# Designing a nanobody against a bacterial acyl-CoA thioesterase

Let's begin with an arginine. It sits on a loop of our target, a bacterial acyl-CoA thioesterase, between a glycine and a serine. The rest of the site lies mostly on strands and mixes nonpolar side chains with glutamates and more arginines.

Here is the target: MSDFHFSMPLRVRVRDLNYGGHVGNDVVLGYFQEGRAGYLGRIGGFSEVDIGGCGIILPEAHVNYRAEMFLGDELELKVRIGELGRSSMRMEYRLERAGEVTADGWTALVAFDYGRRRPVRLPQGFVEAVTRFETGEKDNE

And here is the starting nanobody: EVQLVESGGGLVQAGGSLRLSCVASGITLSDYLNAWYRQPPGNERDWVATIISGVTLYADSVKGRFTVSRDNAKNTLYLQMNSLEPEDTATYYCWDDDYDIWGQGTLVTVSS

Predicted complex (target, then binder):
């Protein structure tokens, strides 16, 4: 299993808190989405609506809540693609506060032609960009 | 060895129903993307239905008539086809996204 090669900082805001004074469970999926958008942009200027001639849909998400997060916490969100199928992929997420995991999880993503409303194969250019990024720090090995 | 085997095809009158089965061996179908495609005589293979986990997607031409499902205990993908019409005549194929493998197909013929 490869390490995470993408990370971004996040700061817990007052709007992220539930009545109990910690980050709401639903907000974690929003954090994951920010990471997903950042990842896609980083590997080749892609987005959720354009991975090279098609978009993606997100049929399933899983989150493990490991520790509560509080106002002002400085978080590091790590994102990777762990598995690729021919039309689908599994994106993995890890949220950390000072090296401690506060949440982790994954989303299933499927390449999708919005105009024709059907799943399609992942574009080859996208697959190459993912492969290069996830193995790129090791291209000398 | 990894293998998908379709069954349940046959001759049926328009308006009838069939249930297709696709038994997988060498892989587990649990949370992977699986799909049904069909190839009408003289035409290219075309998408019918997809299941990933519990989410299902359907081609517009079969929506409301066909239902895809998966039985993890039997490692089997199903396609329930109701209200069949002659245009549904095709060889139906099961497909696994992760392994990019196809079954050999099962012929469905819908007579008017």
């Amino acid at each position: 299993m490869s390490d995470f090669h993408f990370s971004m900082p996040l700061r817990v805001r007052v709007r992220d808190l539930n009545y109990g004074g910690h980050v709401g469970n639903d907000v974690v999926l929003g954090y994951f989405q920010e990471g997903r958008a950042g990842y896609l942009g980083r590997i080749g200027g892609f987005s959720e609506v354009d991975i090279g001639g098609c978009g993606i849909i997100l049929p399933e998400a899983h989150v493990n809540y490991r520790a509560e997060m509080f106002l002002g916490d400085e978080l590091e969100l790590k994102v990777r693609i762990g598995e690729l199928g021919r039309s689908s992929m599994r994106m993995e997420y890890r949220l950390e506060r000072a090296g401690e995991v506060t949440a982790d999880g994954w989303t299933a993503l499927v390449a999708f032609d919005y105009g024709r409303r059907r799943p399609v194969r992942l574009p080859q250019g996208f697959v190459e960009a993912v492969t290069r990024f996830e193995t790129g720090e090791k291209d000398n090995e | 060895e990894v293998q998908l085997v379709e069954s349940g095809g046959g001759l049926v009158q328009a308006g009838g129903s069939l249930r297709l089965s696709c038994v997988a061996s060498g892989i587990t179908l649990s949370d992977y993307l699986n799909a049904w495609y069909r190839q009408p005589p003289g035409n290219e293979r075309d998408w019918v239905a997809t299941i990933i986990s519990g989410v299902t997607l359907y081609a517009d031409s079969v929506k409301g008539r066909f239902t895809v499902s998966r039985d993890n205990a039997k490692n089997t993908l199903y396609l329930q086809m109701n209200s069949l019409e002659p245009e549904d005549t095709a060889t139906y194929y099961c497909w696994d996204d992760d392994y990019d493998i196809w079954g050999q197909g099962t012929l469905v013929t819908v007579s008017s």

Residues are numbered sequentially along each chain, not by an antibody scheme. Every structure we discuss is a computer prediction, and every outcome is calculated from its interface rather than measured.

Our arginine is the target's R86, and at the start it meets W95, D97 and D100 of the binder's CDR3 loop. CDR1 touches the target's V110, and CDR2 its P59 and E60. In the binder's framework, W47 rests on target R118 and P119, while D46 and D60 form salt bridges with target R118 and R117, respectively. Each design makes one substitution in the running best.

Design 1. We try I52W in CDR2, where the isoleucine lies against the target's P59. Computed binding goes down sharply, and we keep the starting design. The variant has no reliable predicted placement, so we can only infer that the large indole ring does not fit.

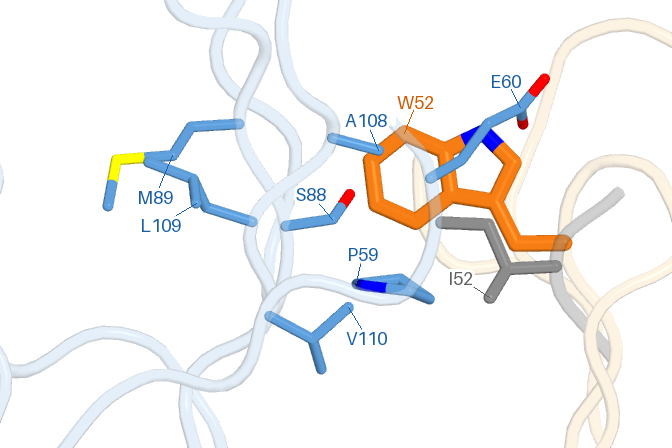
The binder's I52W near target P59, E60, A108 and V110, with the old side chain gray, the new one orange and target residues blue. These views use one predicted model apiece and draw its polar contacts as dashes; some don't hold up in repeat predictions, and the text doesn't count them.

Design 2. In CDR1, L33Y replaces a leucine that touches the target's V110. This design scores far below the running best, and we set it aside. No trustworthy arrangement of the complex emerges; perhaps a rigid ring with a polar tip is hard to accommodate here.

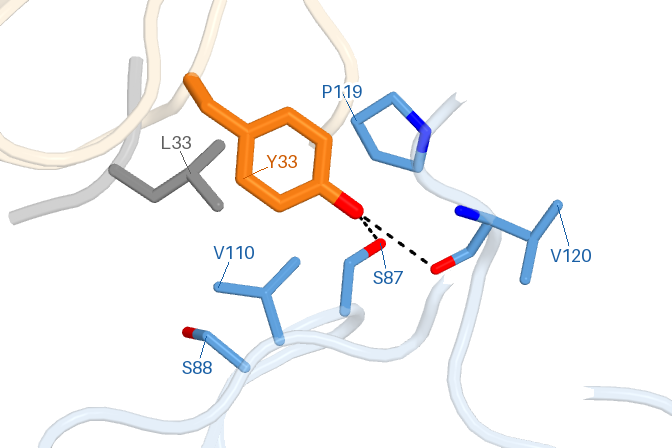
The binder's L33Y beside target S87, S88, V110 and P119.

Design 3. At the same position, L33M exchanges that leucine on target V110 for methionine. The result is superior by the score and becomes the running best. M33 keeps the V110 contact and also reaches the target's S87, S88 and P119. Elsewhere, binder I52 gains contact with target V110, while binder D97 loses a hydrogen bond to target S87. A slender, flexible side chain probably follows this surface better than branched leucine or bulky tyrosine.

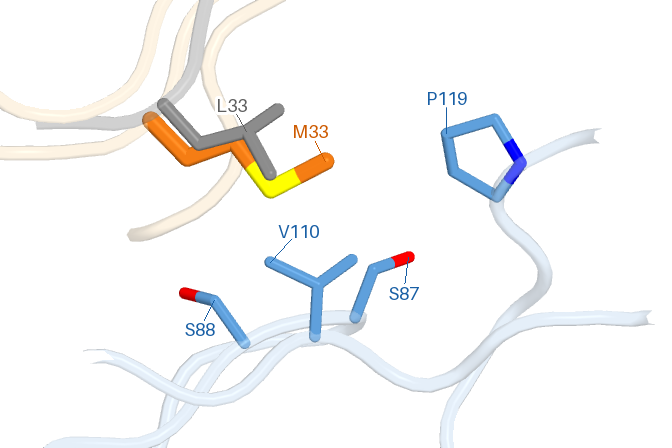
The binder's L33M with target S87, S88, V110 and P119.

Design 4. Back in CDR2, L57K puts lysine in place of a leucine that only grazes the target's I57 and P119. Computed binding drops steeply, so the leucine stays. The prediction cannot settle on how the partners meet, but a charge beside two nonpolar residues may lose water without gaining a partner.

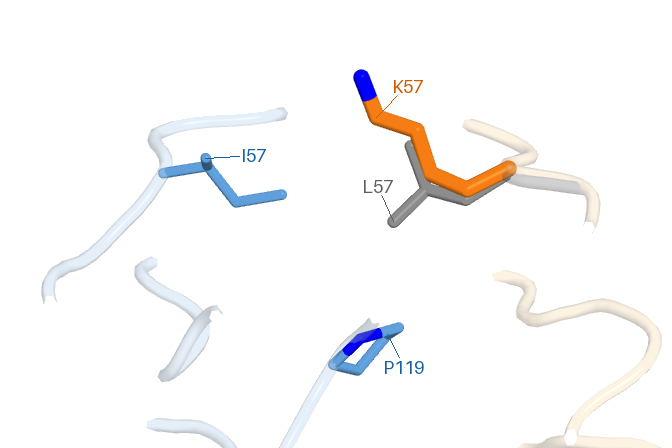
The binder's L57K, laid onto the earlier design's pose, with target I57 and P119.

Design 5. S53V changes a CDR2 serine that touches the target's E60 and hydrogen bonds to it. The design is far inferior by the score and is dropped. Its position on the target is uncertain. Valine's side chain cannot make that hydrogen bond, and its nonpolar branches probably suit the glutamate poorly.

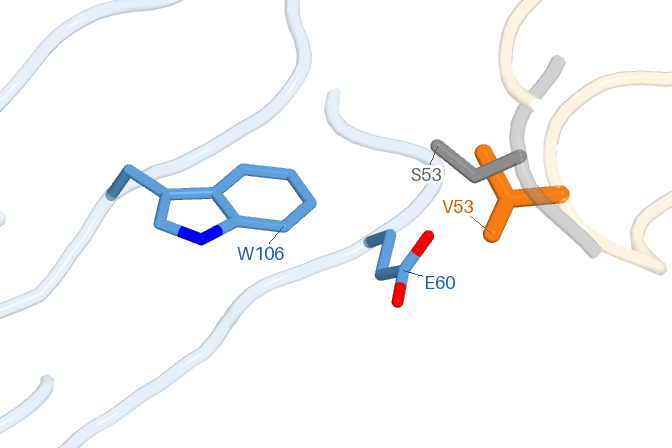
The binder's S53V near target E60 and W106.

Design 6. Turning to CDR3, D98I replaces an aspartate that has no consistent contact with the target. It scores above the running best, and we carry it forward with M33. The isoleucine now lies against the target's E83. The gain may come from that contact, or from removing a negative charge near a glutamate.

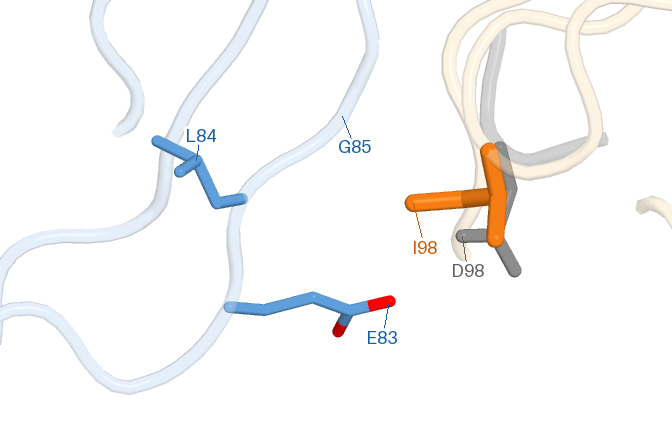
The binder's D98I beside target E83, L84 and G85.

Design 7. S53D puts aspartate where the binder's serine hydrogen bonds to target E60. Computed binding is essentially unchanged, and we retain serine. The aspartate touches E60 but trades the hydrogen bond for a close approach of two negative charges. We might expect a penalty, and the contacts do not explain its absence.

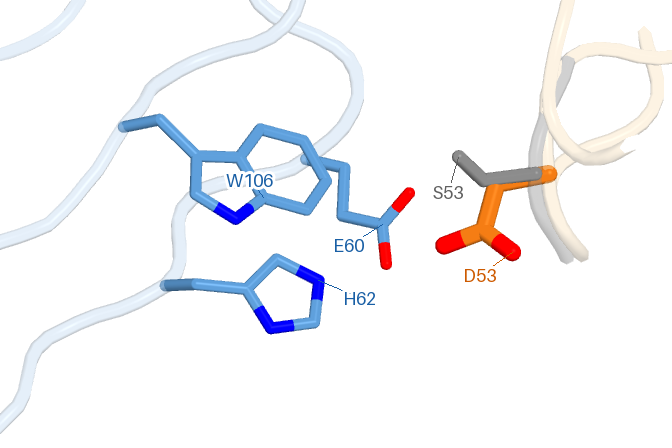
The binder's S53D with target E60, H62 and W106.

Design 8. V55A shortens a CDR2 side chain that rests on the target's P59. Computed binding goes up, so alanine joins M33 and I98 in the running best. A55 still touches P59, and its neighbours gain contacts: I52 with target A108, S53 with target W106, and G54 with target E60 through a backbone hydrogen bond. The smaller side chain seems to let the loop settle closer.

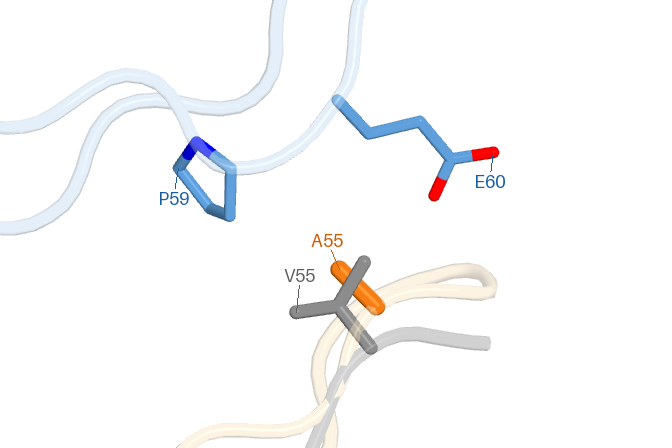
The binder's V55A next to target P59 and E60.

Design 9. We revisit S53D now that the serine touches the target's W106 as well as bonding to its E60. The design scores level with the running best, which stays as it is. The aspartate keeps the W106 contact and forms a salt bridge with target R90, but sits close to the negative E60. Attraction and repulsion may roughly cancel.

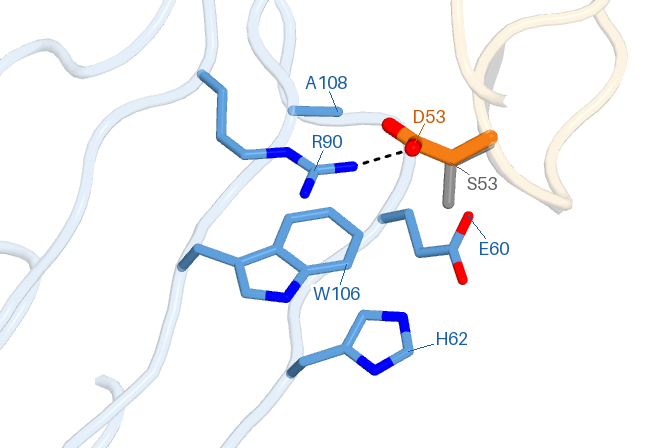
The binder's S53D among target E60, H62, R90, W106 and A108.

Design 10. D97T takes us to the arginine's loop. This CDR3 aspartate nestles against target G85, R86 and S87, and hydrogen bonds to the backbone of R86, S87 and S88 and to the S88 side chain. Its own backbone also bonds to that of R86. With threonine, the design scores far below the running best and is discarded. We get no dependable structure, but a single hydroxyl probably cannot replace a carboxylate that accepts several hydrogen bonds at once.

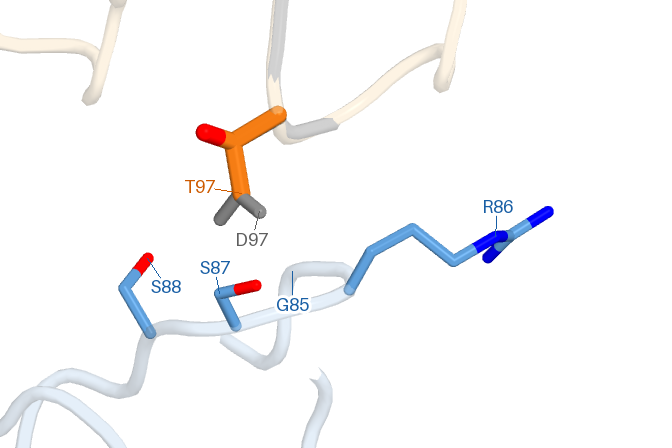
The binder's D97T, laid onto the earlier design's pose, with target G85, R86, S87 and S88.

Design 11. D97Y offers tyrosine in place of the same aspartate, with its bonds along the target's R86 to S88. Computed binding falls a long way, and aspartate remains. The variant cannot be placed with any certainty. Losing the carboxylate is the likely cause, and the ring may add crowding.

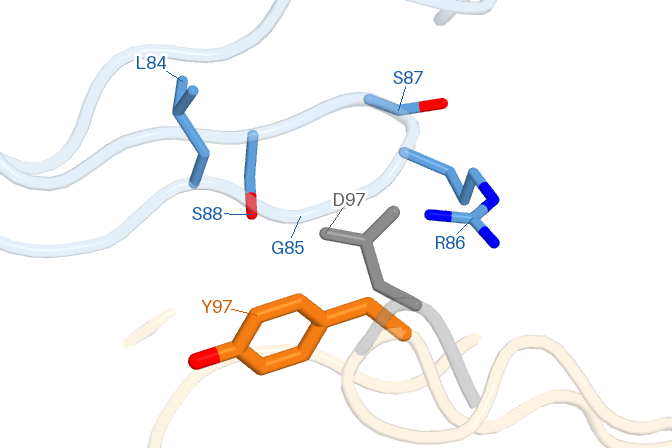
The binder's D97Y, laid onto the earlier design's pose, with target L84 through S88.

Design 12. D97G removes the side chain that makes those bonds altogether. By the score it is much inferior, so we leave it behind, and its bound arrangement is again unclear. Since glycine adds no bulk, crowding cannot explain all three substitutions. Their common problem appears to be the loss of aspartate's hydrogen bonds.

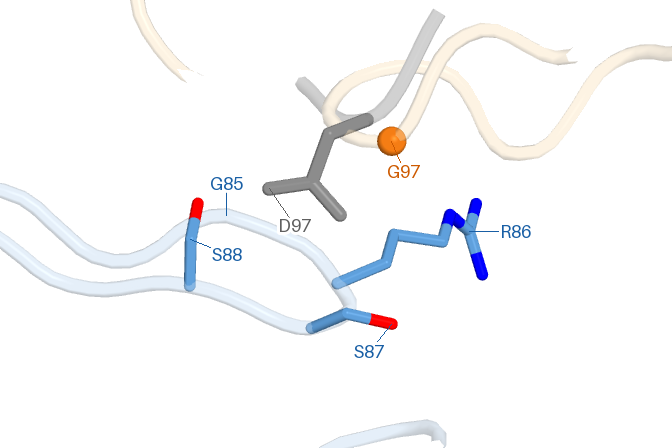
The binder's D97G near target G85, R86, S87 and S88.

Design 13. I98L swaps isomers in CDR3, where the isoleucine by now only brushes the target's L84 and G85. Computed binding holds about steady, and we keep isoleucine. Leucine makes similarly faint contact with target E83, L84 and G85. This suggests that the earlier gain owes more to removing aspartate than to a precise fit.

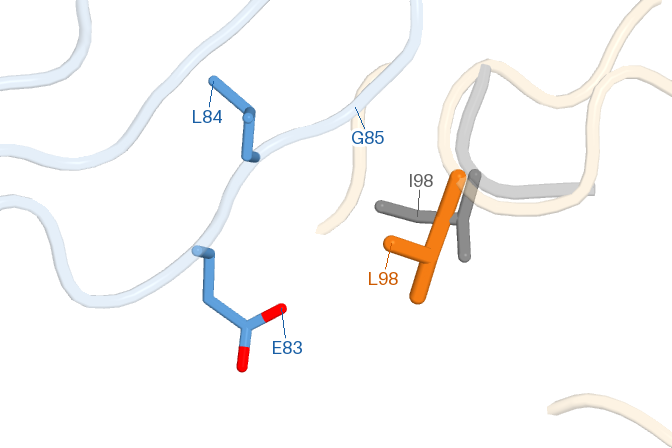
The binder's I98L beside target E83, L84 and G85.

Design 14. D100P replaces a CDR3 aspartate that lies against the target's R86 and forms salt bridges with both R86 and R121. The design is inferior by the score and is not kept. Proline still touches R86, but both salt bridges are gone, which probably accounts for the decline.

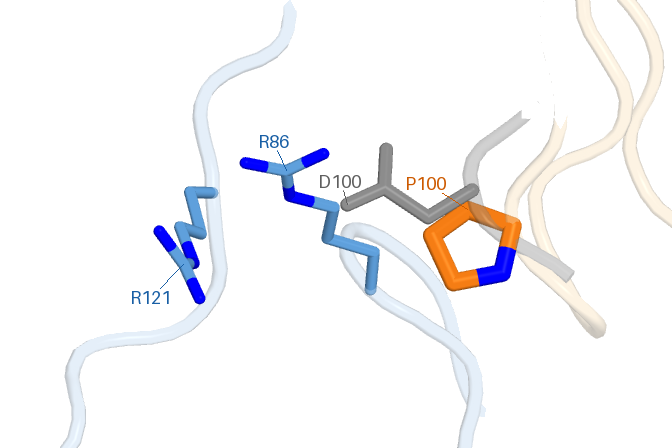
The binder's D100P with target R86 and R121.

Design 15. S53R brings a long, positive side chain to the CDR2 position where serine bonds to target E60 and touches W106. It scores below the running best, so serine stays. The arginine keeps contact with W106, but loses the E60 hydrogen bond and approaches the target's R90. The binder's Y32 also loses its packing against target E83. Repulsion from R90 and these lost contacts plausibly share the blame.

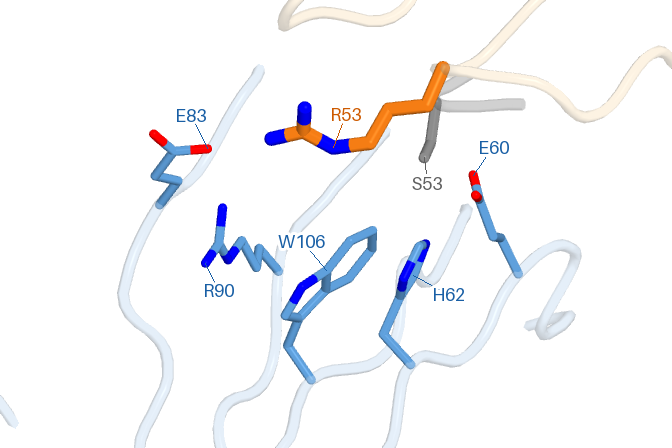
The binder's S53R among target E60, H62, E83, R90 and W106.

The best overall is therefore design 8, which carries L33M, V55A and D98I. It scores far above the starting nanobody, and its interface is predicted with confidence.

Here is its sequence: EVQLVESGGGLVQAGGSLRLSCVASGITLSDYMNAWYRQPPGNERDWVATIISGATLYADSVKGRFTVSRDNAKNTLYLQMNSLEPEDTATYYCWDDIYDIWGQGTLVTVSS

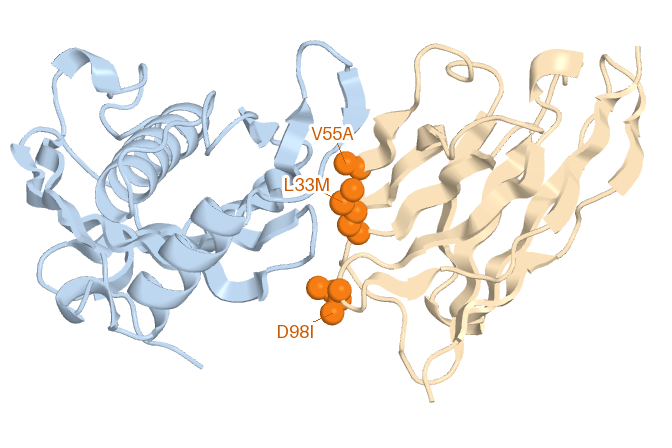
The whole final complex, with the target pale blue, the binder pale orange and the side chains changed by L33M, V55A and D98I as orange spheres.

So what does this target want from a binder? Around its R86, the predictions favor two binder aspartates: D97 to hydrogen bond along the loop, and D100 to pair with target R86 and R121. Between them, binder position 98 does better with isoleucine or leucine than with another aspartate.

Over the target's P59, A108, V110 and P119, they favor nonpolar side chains of modest bulk: the binder's flexible methionine at 33, isoleucine at 52 and small alanine at 55, with leucine at 57 beside target I57. Binder position 53, near target E60 and R90, suits a small polar residue, either serine or aspartate. The binder's Y32, D46, W47, D60 and W95 also take part in the modelled interface, though no substitution tests them.

The predictions argue against large aromatic rings at binder positions 33 and 52, lysine at 57, valine or arginine at 53, and giving up the carboxylate at 100 or, above all, at 97.